User: The target is large ribosomal subunit protein eL31: MAPAKKGGEKKKGRSAINEVVTREYTINIHKRIHGIGFKKRAPRALKEIRKFAVKEMRTPDVRIDTRLNKAVWAKGIRNVPYRIRVRLSRKRNEDEDSPNKLYTLVTYVPVTNYKGLQTVNVDEN

The starting minibinder is: SEEEERLLRMYGRRLERLLRRFREYVEAGGGDEKELDELISELAILYTNILINEVKDVKEQYRKIREVLRRFSRNKFARIILRIIESQ

Where do they meet?

Reply: Mainly where binder helices 2 and 4 face a largely helical patch of the target. It mixes hydrophobic residues (Leu46, Ile64, Trp73) with basic ones (Lys39, Lys47, Arg50, Lys70). All structures and binding effects here are computed, not measured.

User: Binder Phe77, in helix 4, rests against target Lys70 and Trp73. Does p.Phe77Lys weaken binding?

Reply: Yes, it is predicted to. The mutant has no reliably modelled position on the target. Lysine probably suits this spot poorly, removing an aromatic ring and bringing positive charge near target Lys70.

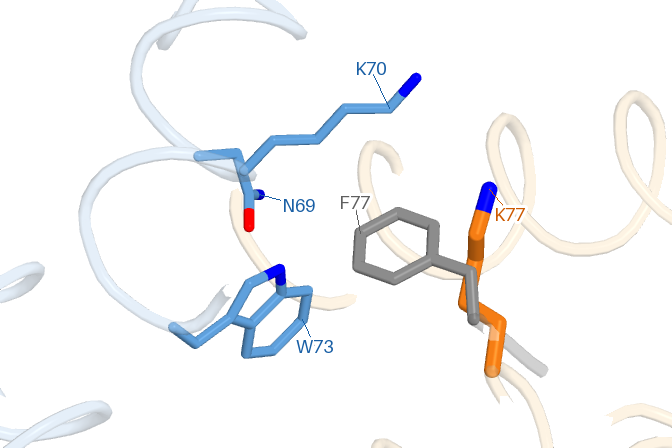
The p.Phe77Lys site, with the old side chain gray, the new one orange, and target Asn69, Lys70 and Trp73 blue. Only one of the repeated predictions is pictured each time, with dashes for its possible hydrogen bonds; the description keeps to bonds found in a majority of the models.

User: In helix 2, binder Asn49 hydrogen-bonds to the backbone of target Ile64. How would p.Asn49Lys fare against the parent sequence?

Reply: Likely far worse, and its placement is uncertain. A long, positive side chain may lose that bond while being repelled by the basic surface.

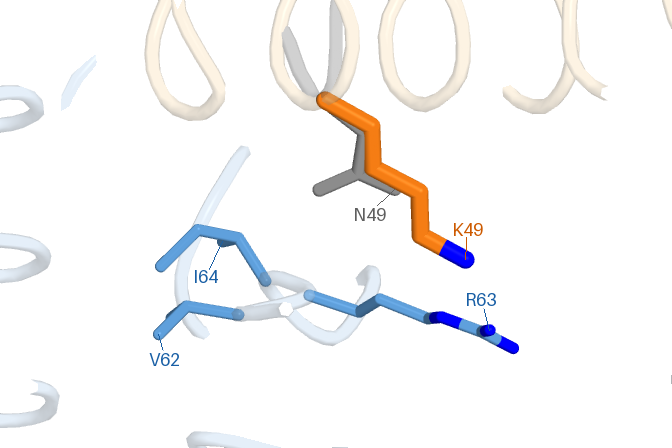
Substitution p.Asn49Lys overlaid on the parent's pose, with target Val62, Arg63 and Ile64.

User: Binder Ile45, also in helix 2, touches target Asn69. Tell me what p.Ile45Leu does to affinity.

Reply: It raises predicted affinity, so this mutant becomes the parent sequence. Leucine reaches target Ile64 as well as Asn69, and the backbone of binder Ala44 gains a hydrogen bond to that asparagine. Branching farther from the backbone seems to fit better.

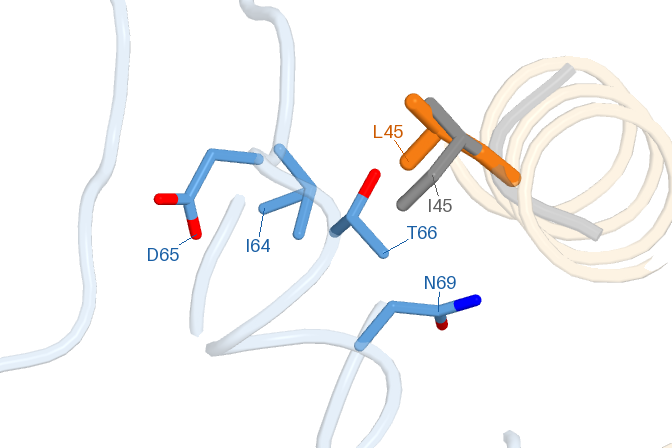
Substitution p.Ile45Leu beside target Ile64, Asp65, Thr66 and Asn69.

User: Given that backbone bond from Ala44, does p.Ala44Tyr weaken binding?

Reply: Yes, in the prediction. Tyrosine lies against target Asn69 and Trp73, but binder Tyr47 and Thr48 lose their contacts with that tryptophan. Its bulk may displace its neighbours, outweighing contacts gained by helix 1.

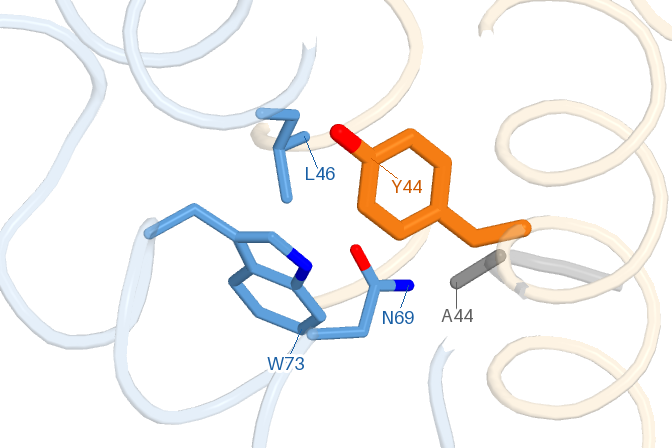
Substitution p.Ala44Tyr with target Leu46, Asn69 and Trp73.

User: Binder Leu45 contacts target Ile64 and Asn69. Were the binder to carry p.Leu45His, how would it fare?

Reply: Likely worse than the parent sequence. Histidine hydrogen-bonds to the backbone of target Ile64, but leucine's packing disappears, as does the bond from binder Thr48 to target Trp73. A rigid polar ring seems a poor replacement for an aliphatic chain.

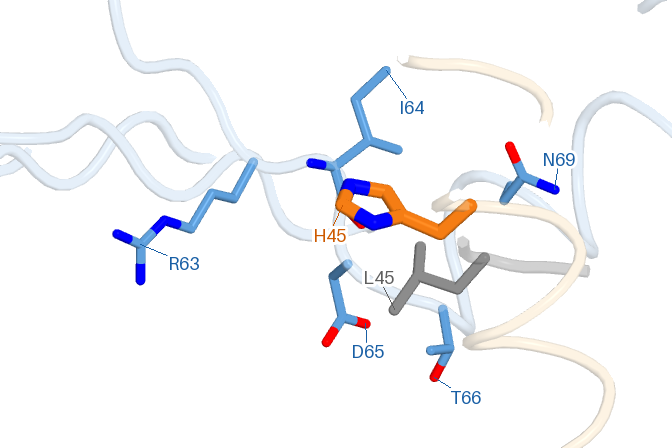
Substitution p.Leu45His near target Ile64, Thr66 and Asn69.

User: Binder Thr48, in helix 2, touches target Leu46 and hydrogen-bonds to Asn69 and Trp73. What does p.Thr48Val do to affinity?

Reply: It lowers predicted affinity, leaving no dependable binding geometry. Valine is about threonine's size but lacks the hydroxyl, which suggests those hydrogen bonds matter.

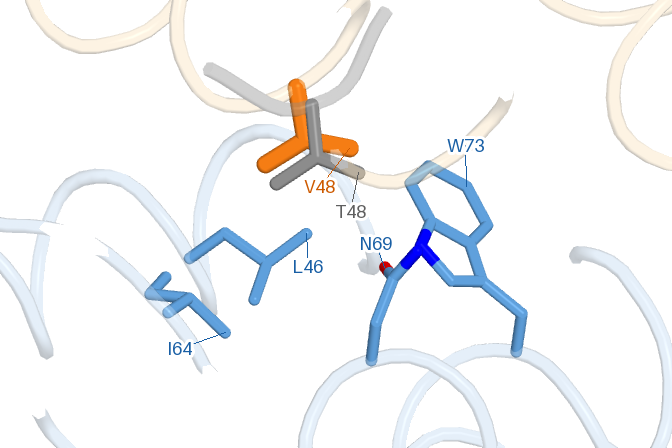
Substitution p.Thr48Val among target Leu46, Ile64, Asn69 and Trp73.

User: Back at binder Ala44, with its backbone bond to target Asn69, does p.Ala44Pro weaken binding?

Reply: Yes, modelled binding is weaker. That bond survives, but binder Ser41 loses target Lys70, and binder Ile84 loses target Ile77. Proline may distort helix 2, and new helix 1 contacts apparently don't compensate.

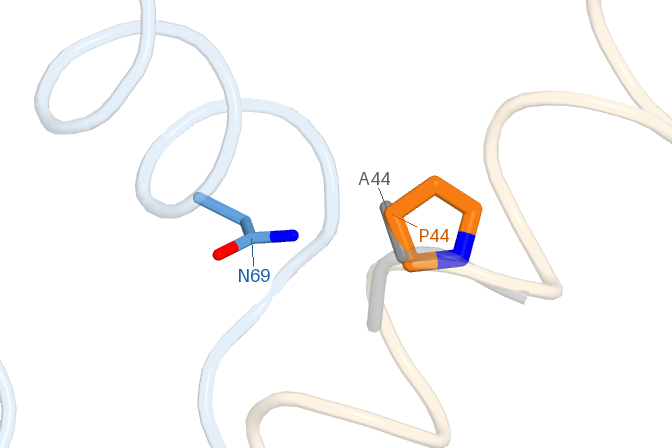
Substitution p.Ala44Pro next to target Asn69.

User: Binder Ile52, in helix 2, nestles against target Leu46, Arg50 and Ile64, its backbone bonding to Arg50. How would p.Ile52Ser compare?

Reply: Likely far worse than the parent sequence, with no trustworthy placement. Serine is probably too small and polar to cover this hydrophobic patch.

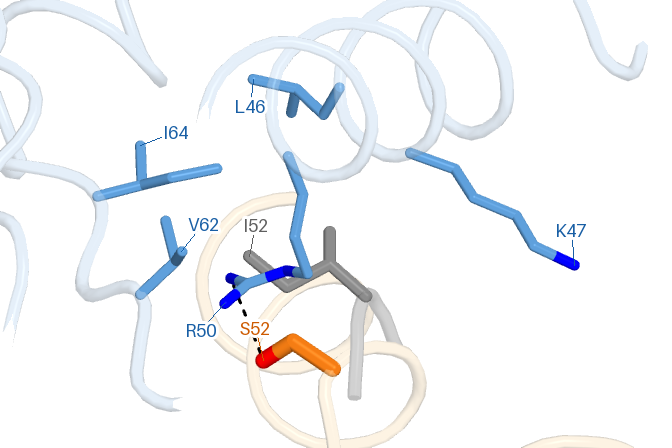
Substitution p.Ile52Ser with target Leu46, Arg50 and Ile64.

User: Next door, binder Asn53 hydrogen-bonds to target Arg50. Tell me what p.Asn53Asp does to affinity.

Reply: It raises predicted affinity greatly, and this mutant becomes the parent sequence. Aspartate forms a salt bridge with target Arg50, and binder Glu54 gains another with target Lys47, though a few other contacts go. Adding a complementary charge at nearly the same size plausibly explains the gain.

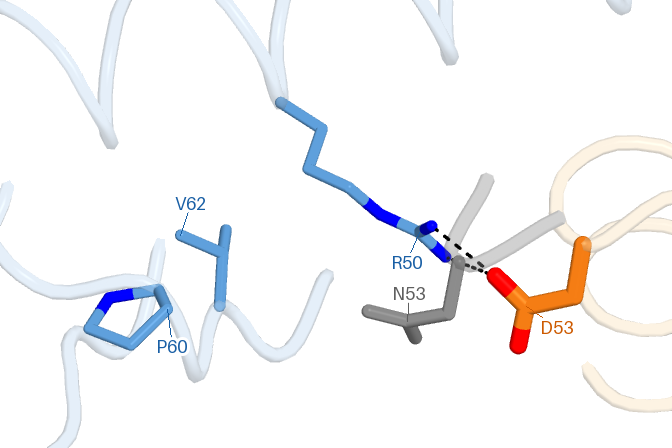
Substitution p.Asn53Asp beside target Arg50, Pro60 and Val62.

User: Binder Phe77 now touches target Lys70, Trp73 and Ala74. Does p.Phe77Ser weaken binding?

Reply: Yes, the computed loss is large. Serine only grazes target Lys70, and binder Tyr47, Leu51 and Ile80 lose contacts too. The ring probably supports a whole cluster around target Trp73.

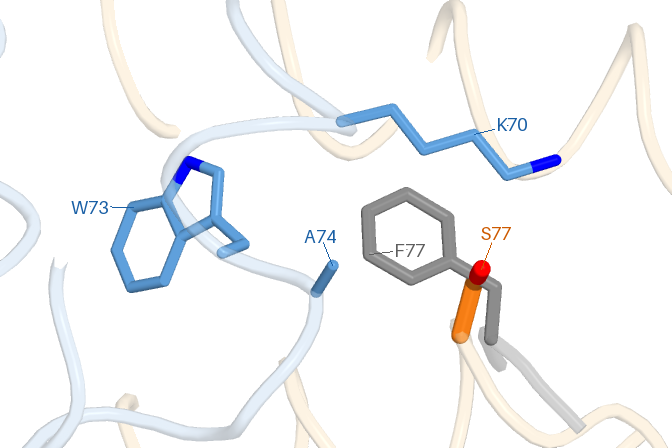
Substitution p.Phe77Ser with target Lys70, Trp73 and Ala74.

User: Binder Ile84, in helix 4, leans on target Trp73 and Ile77. How would a binder carrying p.Ile84His fare?

Reply: Likely better, and it becomes the parent sequence. Histidine keeps contact with target Trp73, lies against target Lys39 and hydrogen-bonds to its backbone. Binder Ser87 also settles against that lysine. A ring that both packs and bonds may suit this partly polar spot.

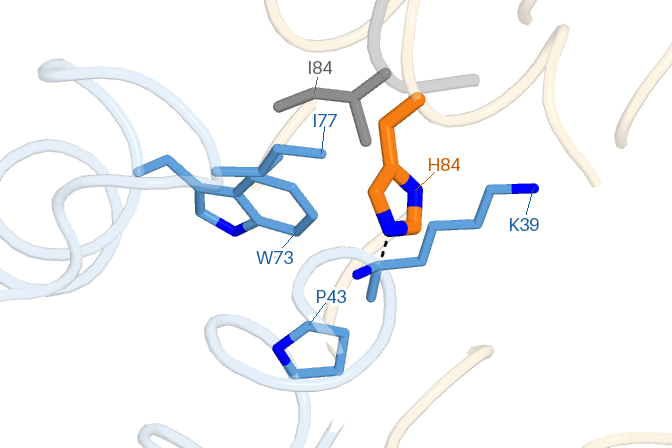
Substitution p.Ile84His among target Lys39, Pro43, Trp73 and Ile77.

User: With binder Phe77 still against target Lys70 and Trp73, does p.Phe77Tyr weaken binding?

Reply: No, predicted binding looks unaffected, so phenylalanine stays. Tyrosine keeps both contacts and adds a hydrogen bond to target Asn69. The shared ring seems to be what counts.

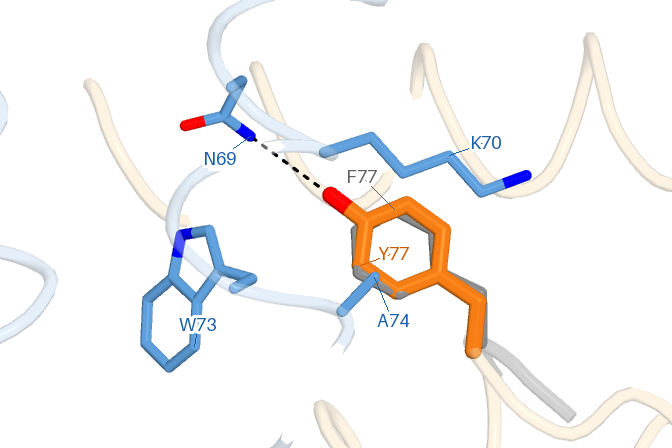
Substitution p.Phe77Tyr near target Asn69, Lys70 and Trp73.

User: Binder Ile52 now contacts target Leu46, Lys47 and Arg50. What does p.Ile52Gln do to affinity?

Reply: It is expected to lower it. Glutamine hydrogen-bonds to the target backbone at Pro43 and Leu46 but loses Arg50, and binder Asp53 loses its salt bridge. Hydrophobic packing here may help hold that arginine in place.

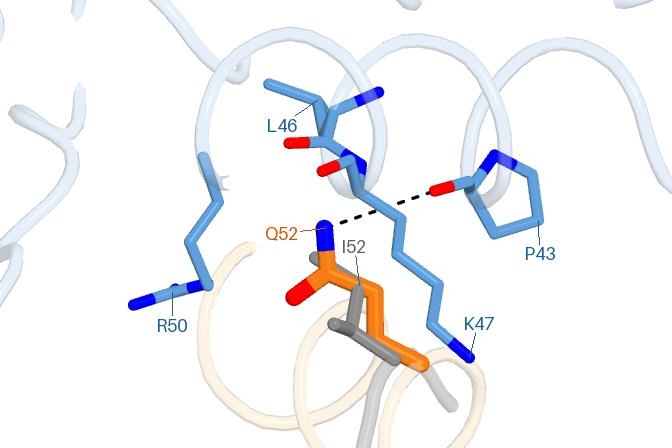
Substitution p.Ile52Gln with target Pro43, Leu46, Lys47 and Arg50.

User: Binder Ser87, late in helix 4, touches target Lys39. Does p.Ser87Tyr weaken binding?

Reply: No, modelled binding is about the same, and serine stays. Tyrosine touches the same lysine, so its extra bulk apparently finds little to do.

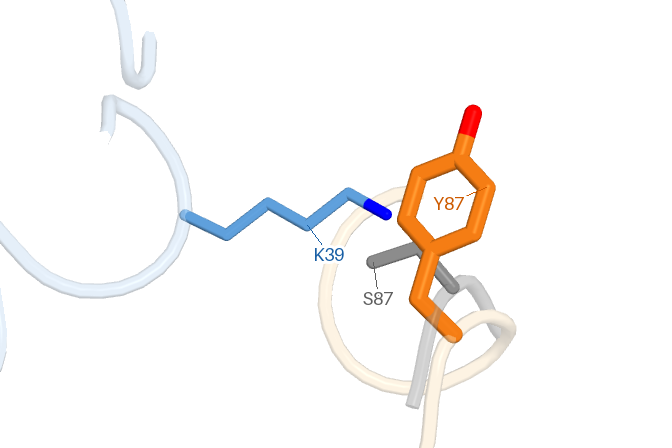
Substitution p.Ser87Tyr beside target Lys39.

User: Binder Leu45 now meets target Ile64, Thr66 and Asn69. How would p.Leu45Arg fare?

Reply: Likely on par with the parent sequence, which keeps leucine. Arginine lies along target Thr66 and Asn69 and bonds to the Ile64 backbone. Its flexible aliphatic stem may supply the packing that histidine lacks.

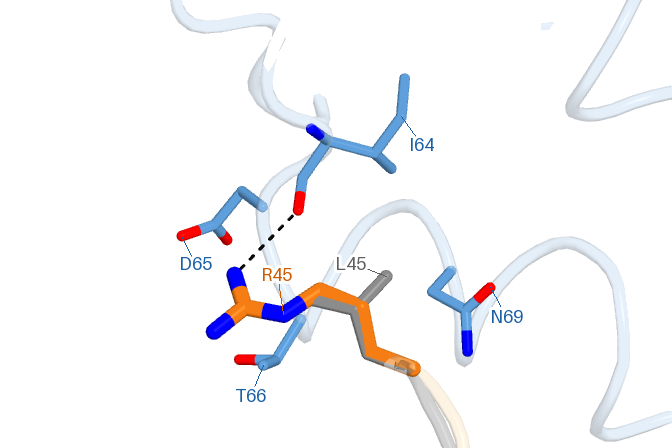
Substitution p.Leu45Arg with target Ile64, Thr66 and Asn69.

User: Binder Leu51, in helix 2, rests on target Pro43. Tell me what p.Leu51Met does to affinity.

Reply: It leaves predicted affinity essentially unchanged, so leucine stays. Methionine touches target Pro43 and also Trp73, suggesting that either hydrophobic chain serves.

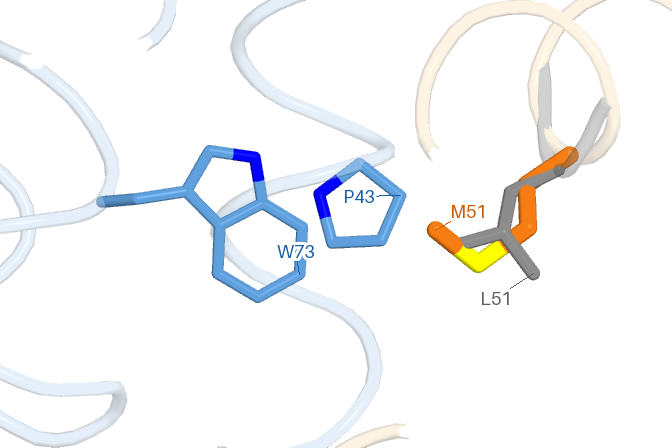
Substitution p.Leu51Met near target Pro43 and Trp73.

User: Which design comes out best overall?

Reply: The one carrying p.Ile45Leu, p.Asn53Asp and p.Ile84His, predicted to bind far better than the start, with a confidently modelled interface: SEEEERLLRMYGRRLERLLRRFREYVEAGGGDEKELDELISELALLYTNILIDEVKDVKEQYRKIREVLRRFSRNKFARIILRHIESQ

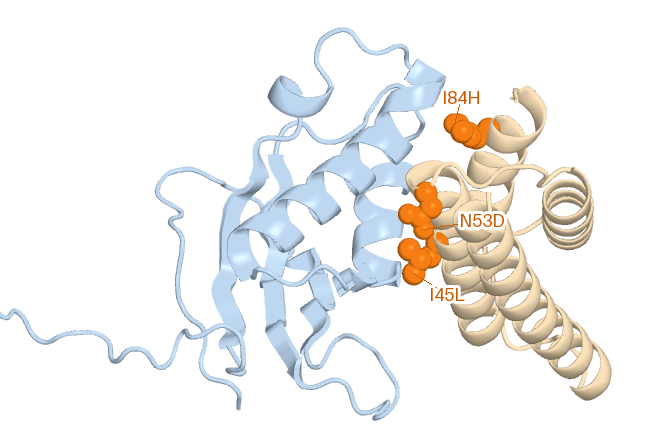
The final complex, with the target pale blue, the binder pale orange, and side chains that differ from the start as orange spheres.

User: What does this target want from a binder?

Reply: The predictions favor a packed centre flanked by negative charge. On the binder, that means phenylalanine or tyrosine at 77 against target Trp73, hydrophobic isoleucine at 52 against target Leu46, and threonine's hydroxyl at 48. They also favor aspartate at 53 for target Arg50, histidine at 84 for target Lys39, and leucine or arginine at 45. Binder positions 51 and 87 each tolerate the one alternative tried.

They disfavor lysine at 49 or 77, serine at 77, polar residues at 52, histidine at 45, and tyrosine or proline in place of Ala44. An extra hydrogen bond seems not to pay when it costs packing and a neighbour's bond or salt bridge.